# Nanobody substitutions against the myosin-VIIb MyTH4 domain

The target was the MyTH4 domain of human unconventional myosin-VIIb.

Target sequence: YSCEPLRQPLLKRVHANVDLWDIACQIFVAILRYMGDYPSRQAWPTLELTDQIFTLALQHPALQDEVYCQILKQLTHNSNRHSEERGWQLLWLCTGLFPPSKGLLPHAQKFIDTRRGKLLAPDCSRRIQKVLRTGPRKQPPHQVEVEAAE

Starting nanobody, numbered sequentially: EVQLVESGGGVVQPGGSLRLSCAASGFTFENAIMYWYRQAAGIERELIASIIYIGYSRYVDSVKGRFTISRDNSENTMYLQMNSLRAEDTGLYYCAALAPPRSSPSGGGFRTYWGQGTLVTVSS

Modelled complex:
Amino acid sequence: YSCEPLRQPLLKRVHANVDLWDIACQIFVAILRYMGDYPSRQAWPTLELTDQIFTLALQHPALQDEVYCQILKQLTHNSNRHSEERGWQLLWLCTGLFPPSKGLLPHAQKFIDTRRGKLLAPDCSRRIQKVLRTGPRKQPPHQVEVEAAE
Amino acid sequence: EVQLVESGGGVVQPGGSLRLSCAASGFTFENAIMYWYRQAAGIERELIASIIYIGYSRYVDSVKGRFTISRDNSENTMYLQMNSLRAEDTGLYYCAALAPPRSSPSGGGFRTYWGQGTLVTVSS
């Protein structure tokens, strides 16, 4: 967990890609804003933040594990109740859009399974299993889905 | 309609300085990743600098320490301060933006938009 923007992507394969490097860093700023962990001079509509987080990850599959890792990072050792609650909303939305890779899946499932006391954690497990069967979506969350996570 | 308009190019002596500007419209500037590219004669267009919303920037090694990218989100404008210019810096300098179209409120795709370029000539 951190309130500081990333200076580089979390995953080495994203760090090595010039076109994805800056996108991954900007996605993390949007994650921080969504969770209330980054000061902003203006209010951002929630849908605009979820569009910034998920739209390019849907266009560039190589970013999908990076987005999962960024959310899980923010949910690890997070003592801010409001921030942690919003981070679970992001994980819930993410699990409806694209699955983690085969390499990340056991780690993401274990993370969720060890936190079944969190309100959205059981749904995240179910949504991962569904999205593994249906494959990734083309569009980021709609306004109704964003509201449903809240 | 998205528009990126570069200005500030010109002729300068080696060791001189120029400041390029890129005026942006037609998208939410605060959501865009902004880039400077350059193209010398006979060479492919190359990324030289990038800047994300919060001002974190990256540079190719050949311009590091000499060029500074910046953005003014209140004026929808990006800048490139070029110092210690060399003959090899001669070329067309392009502004680019990775942003959603303004007319896509429900999560449309991001696209890369390009300016027309401004010419920088470094010569005696």

All structures and effects on binding were computed rather than measured.

## Mutant 1: I33Y+L98E

I33Y+L98E left predicted binding about unchanged. In the starting binder, I33 lay against target D22, I23 and Q26, and L98 against target I23. The mutant docked differently, with Y33 on target W44 and Q52, and E98 forming salt bridges to target R33 and R41. The starting design remained the current lead.

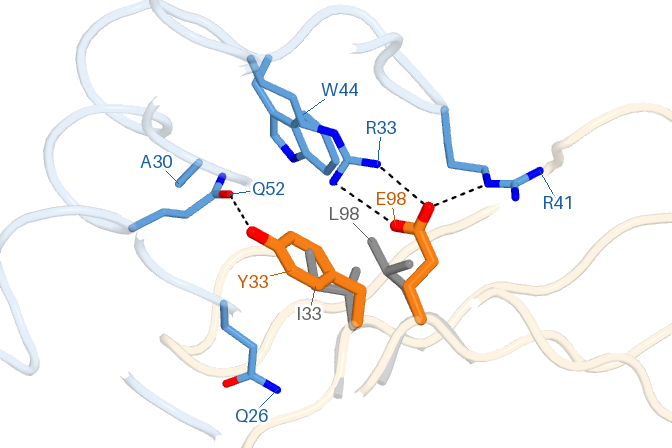
I33Y+L98E near target R33, R41, W44 and Q52, with the old binder overlaid on the new pose (old side chains gray, new orange, target blue). In every panel, a dashed line is a polar contact in that particular model; the text follows the consensus of the predictions, so the two can differ.

## Mutant 2: I33N+S50Y

I33N+S50Y ranked far lower. It replaced the binder's nonpolar I33 and its small S50, which had hydrogen-bonded to target D22. No reliable docking emerged, so the two effects could not be separated.

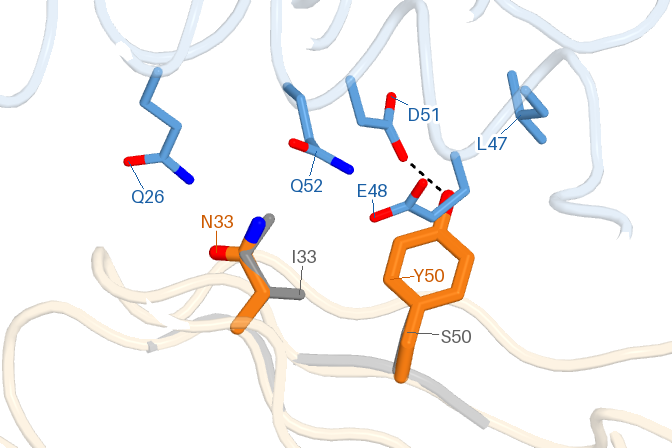
I33N+S50Y near target Q26, E48 and Q52, with the old binder overlaid on the new pose.

## Mutant 3: A32S+F110Y

A32S+F110Y was predicted to strengthen binding and became the current lead. Binder residue 32 still only grazed target Q26. Like the phenylalanine, Y110 rested on target T55 and L56, with a backbone hydrogen bond to Q59. These unchanged contacts did not explain the gain.

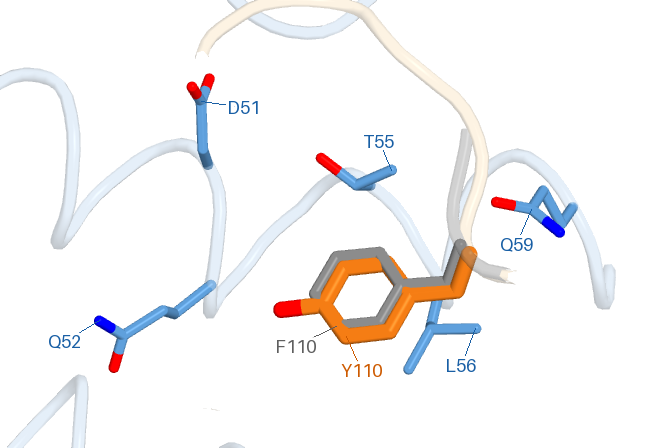
F110Y beside target T55, L56 and Q59.

## Mutant 4: Y53I+Y110L

Y53I+Y110L was predicted to bind far worse. Binder I53 kept the backbone hydrogen bond to target Q26 but no longer reached R33. Binder L110 retained only target L56, and binder I52 lost target C25 and Q26. Removing both rings may have loosened two patches at once.

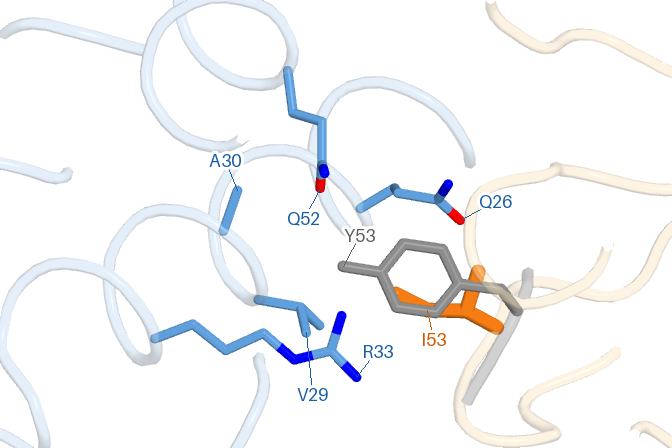
Y53I beside target Q26, V29 and R33.

## Mutant 5: S32A+Y56L+P100R

S32A+Y56L+P100R ranked level with the current lead and was not kept. Binder R100 formed salt bridges to target E48 and D51, where proline had made no lasting contact. The binder's new L56 exchanged target P5 for W21 and C25, while its I54 lost target Y38. Gains and losses may have cancelled.

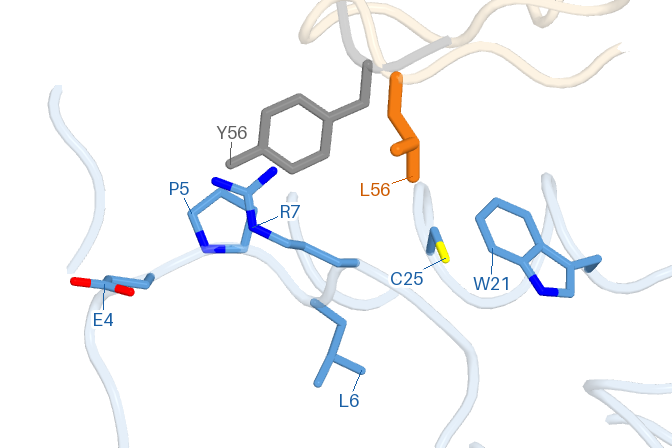
Y56L among target P5, R7, W21 and C25.

## Mutant 6: E30S+P100K+S103G

With E30S+P100K+S103G, predicted binding improved, and all three were carried forward. Binder K100 gained a salt bridge to target D51, S30 had less contact with target W44 than glutamate had, and position 103 stayed unengaged. The charge pair was a plausible contributor, although it was not isolated and the mutant carrying R100 had shown no net gain.

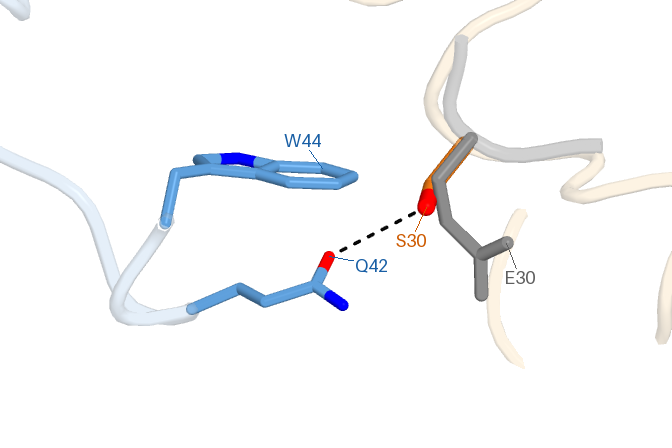
E30S beside target Q42 and W44.

## Mutant 7: S32A+S106P

S32A+S106P made no appreciable difference in silico and was set aside. Binder P106 settled against target L47, which serine had only brushed, while A32 stayed marginal to target Q26.

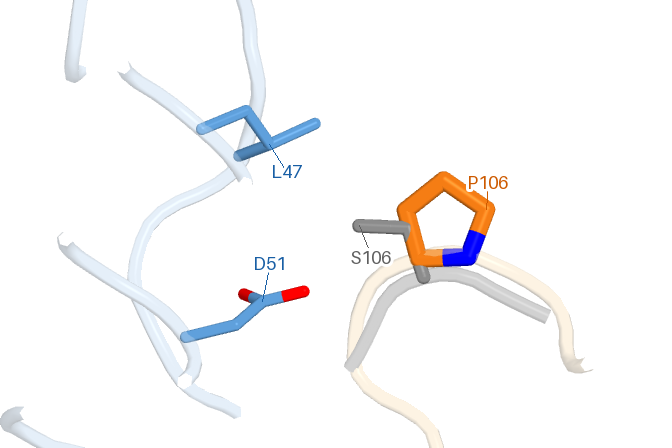
S106P beside target L47 and D51.

## Mutant 8: Y35H+S106L

Y35H+S106L underperformed in silico. Binder L106 reached target L47, D51 and P140, and H35, like the tyrosine, scarcely met target D22. Binder L98 lost target L56. The added packing may have disturbed the fit, or Y35 may have supported the nanobody itself.

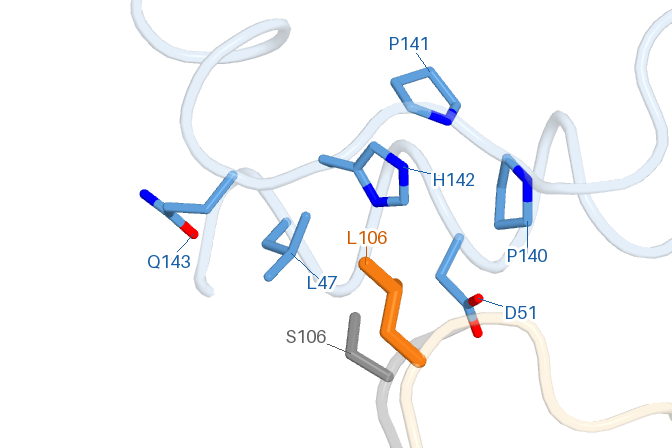
S106L beside target L47, D51 and P140.

## Mutant 9: T28I+S30A+G107V

Predicted binding was essentially unchanged by T28I+S30A+G107V, and the current lead stood. Binder I28 and A30 both leaned on target W44, but V107 lost glycine's backbone hydrogen bond to target D51. New nonpolar contact may have offset that loss.

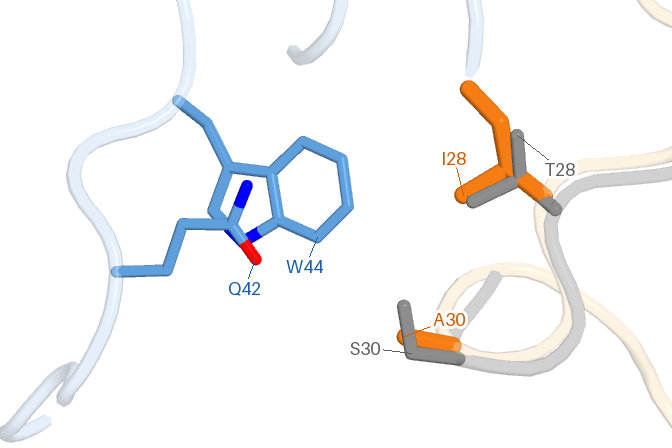
T28I+S30A beside target Q42 and W44.

## Mutant 10: Y53S+S106P

Y53S+S106P ranked slightly higher and became the current lead. Binder S53 gave up tyrosine's packing on target Q26, V29 and R33 and its hydrogen bond to Q52, but added a hydrogen bond to Q26 alongside the backbone one. Binder P106 again met target L47. Since S106P had been neutral together with S32A, S53 was the likelier, though unproven, contributor.

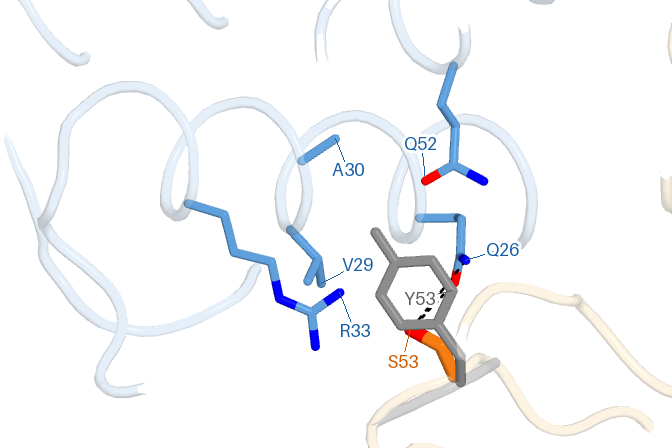
Y53S beside target Q26, V29, R33 and Q52.

## Mutant 11: I52N+R58V

I52N+R58V was predicted to weaken binding greatly, and its placement was uncertain. Binder I52 had covered target D22 and C25, while R58 had lain against target W21 and paired with D22. Asparagine offered less nonpolar surface, and valine lacked arginine's reach and charge.

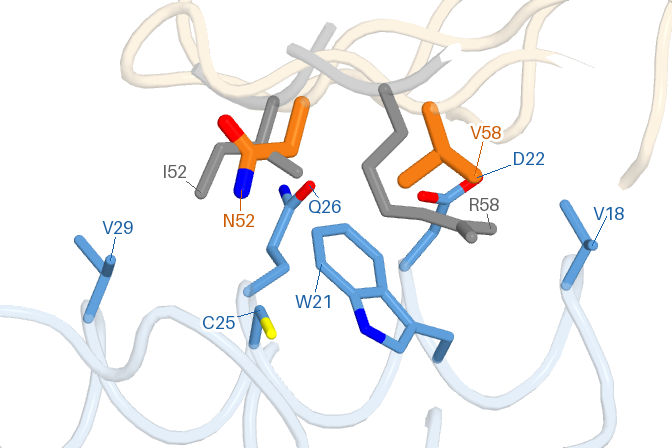
I52N+R58V near target W21, D22 and C25.

## Mutant 12: N31T+I33A+Y56D

N31T+I33A+Y56D sharply reduced predicted binding. Binder T31 lost the backbone hydrogen bond to target Q52, A33 gave up the packing on target D22, I23 and Q26, and D56 only skimmed target P5, L6 and R7. Lost packing was a likely cause, though no substitution was isolated.

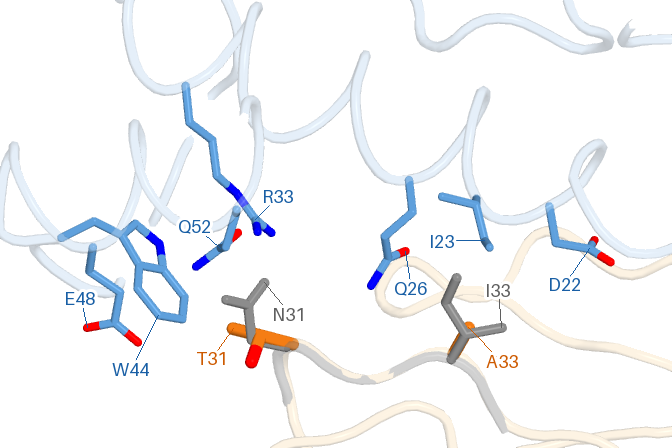
N31T+I33A among target D22, I23, Q26, W44 and Q52.

## Mutant 13: I52T+Y56M+G107H

I52T+Y56M+G107H ranked far below the current lead. Binder T52 hardly reached the target helix, M56 left the target's P5–R7 loop for C25, and H107 lost the backbone hydrogen bond to target D51. Binder P106 also came off target L47. The losses may have accumulated.

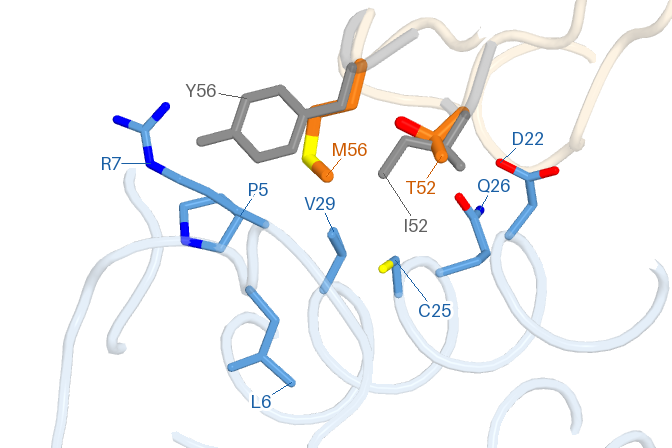
I52T+Y56M near target P5, R7, D22 and C25.

## Mutant 14: I52N+Y110L

I52N+Y110L was predicted to bind worse. Binder N52 made only glancing contact with target C25 and Q26. Binder L110 kept target T55 and L56 but lost Q52 and the backbone hydrogen bond to Q59. As with earlier mutants, this suggested a preference for nonpolar bulk at 52 and a ring at 110.

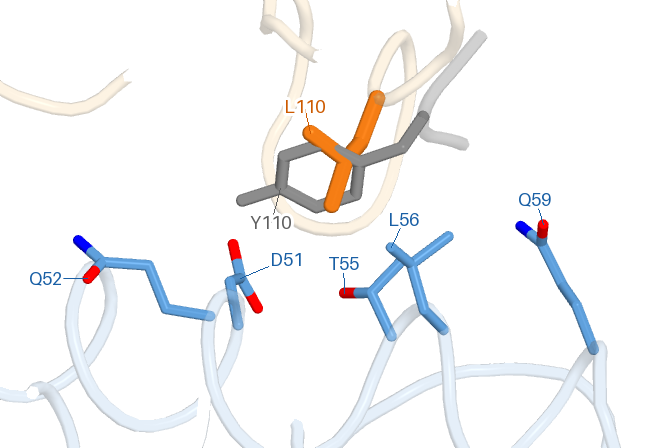
Y110L beside target Q52, T55, L56 and Q59.

## Mutant 15: Y56N+S57A

Y56N+S57A slightly underperformed in silico. Binder N56 only brushed the target loop that tyrosine had covered, and position 57 made no stable contact in either form. Reduced loop packing could account for the small decline.

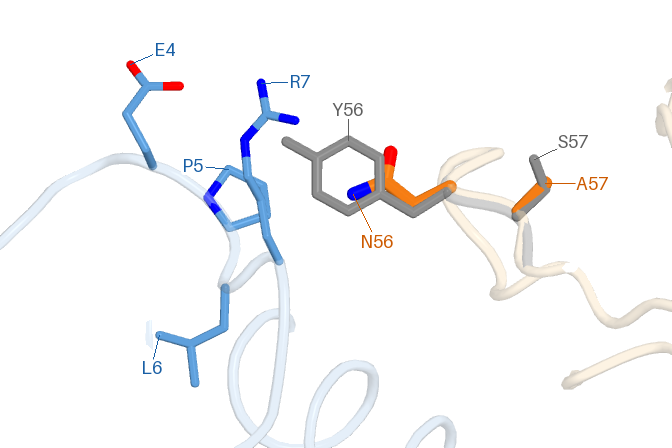
Y56N+S57A beside target P5, L6 and R7.

## Mutant 16: L98F+G107Y

Predicted binding fell steeply with L98F+G107Y. Binder F98 kept target I23 and added L56. Binder Y107 traded the backbone hydrogen bond to target D51 for contacts with L47, P141, H142 and Q143. The contacts alone did not explain so large a drop; the bulky rings may have strained CDR3.

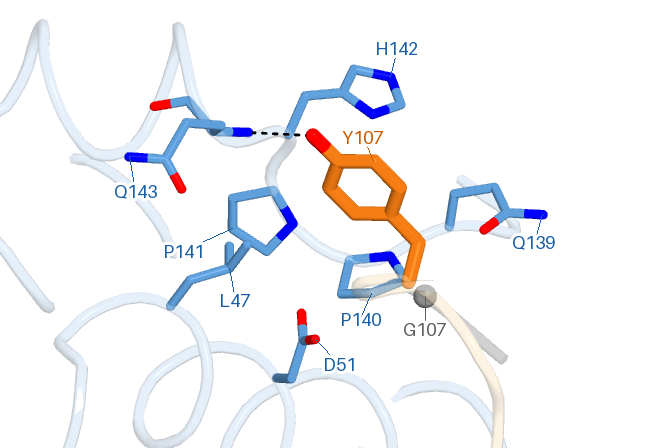
G107Y near target L47, D51, P141, H142 and Q143.

## Mutant 17: L98V+G109H

L98V+G109H ranked far lower. The binder's shorter V98 lost target I23, and H109, like glycine, stayed at the fringe of target Q59. Binder N31 also lost its backbone hydrogen bond to target Q26. Lost packing, reduced loop flexibility or both could have been responsible.

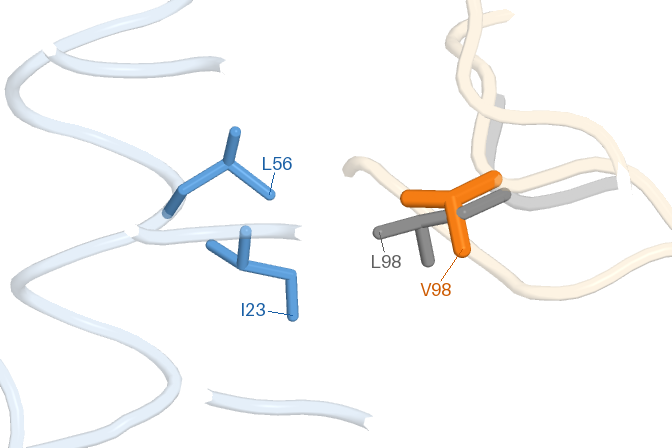
L98V near target I23 and L56.

## Mutant 18: Y56Q+S57A+G108S

Y56Q+S57A+G108S roughly matched the current lead in silico and was not adopted. Binder Q56 replaced ring packing with a hydrogen bond to the backbone of target L6, perhaps compensating where the shorter asparagine had not. Contacts at binder positions 57 and 108 were unchanged.

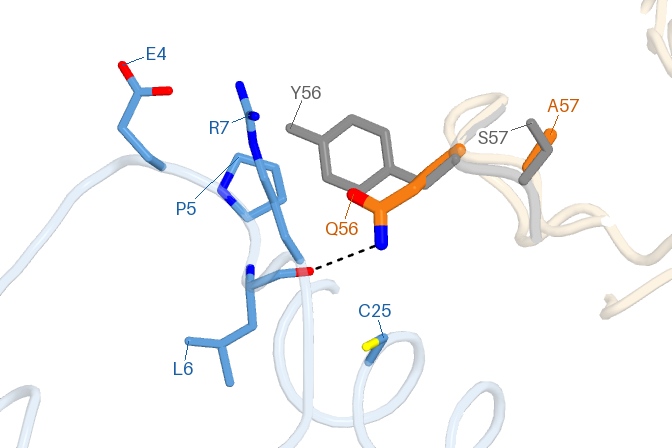
Y56Q+S57A beside target P5, L6 and R7.

## Mutant 19: S53I+R58E

S53I+R58E was predicted to bind far worse and gave no dependable pose. Isoleucine could not supply binder S53's side-chain hydrogen bond to target Q26. Binder E58 reversed the charge that had paired with target D22, probably introducing repulsion.

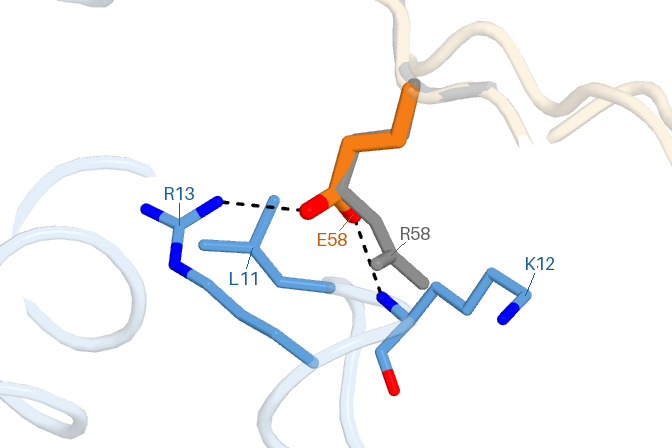
R58E near target L11, K12 and R13, with the old binder overlaid on the new pose.

## The final design and the target's preferences

Mutant 10 was the best overall, carrying E30S+A32S+Y53S+P100K+S103G+S106P+F110Y. It ranked far higher than the start, and its interface was predicted with confidence.

Final sequence: EVQLVESGGGVVQPGGSLRLSCAASGFTFSNSIMYWYRQAAGIERELIASIISIGYSRYVDSVKGRFTISRDNSENTMYLQMNSLRAEDTGLYYCAALAKPRGSPPGGGYRTYWGQGTLVTVSS

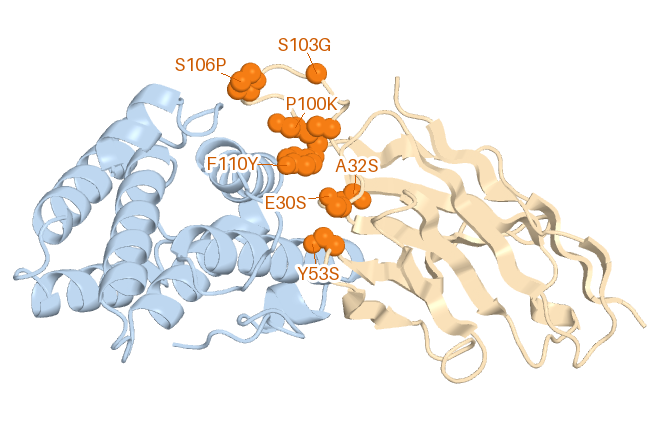
The final complex, with the target pale blue, the binder pale orange and side chains that differ from the start as orange spheres.

Because substitutions came in groups, preferences at single positions remained inferences. Along the target's W21–V29 helix, the predictions favored aliphatic side chains at binder I33, I52, I54 and L98. Around them sat polar partners: binder S50 and positively charged R58 for target D22, and binder N31 and S53 for target Q26.

On the target's L47–Q59 helix, they favored lysine at binder 100 opposite target D51 and an aromatic residue at binder 110 over target T55 and L56. Proline was accommodated at binder 106, and glycine was the safest choice at 107 and 109. Binder position 56 was more permissive: tyrosine covered the target's P5–R7 loop, but leucine and glutamine appeared in mutants that held their rank.

The predictions argued against small or polar replacements at binder 33 and 52, removing the positive charge at 58, leucine at 110, and rings in place of the glycines at 107 and 109. Extra contacts from larger side chains did not reliably improve predicted binding.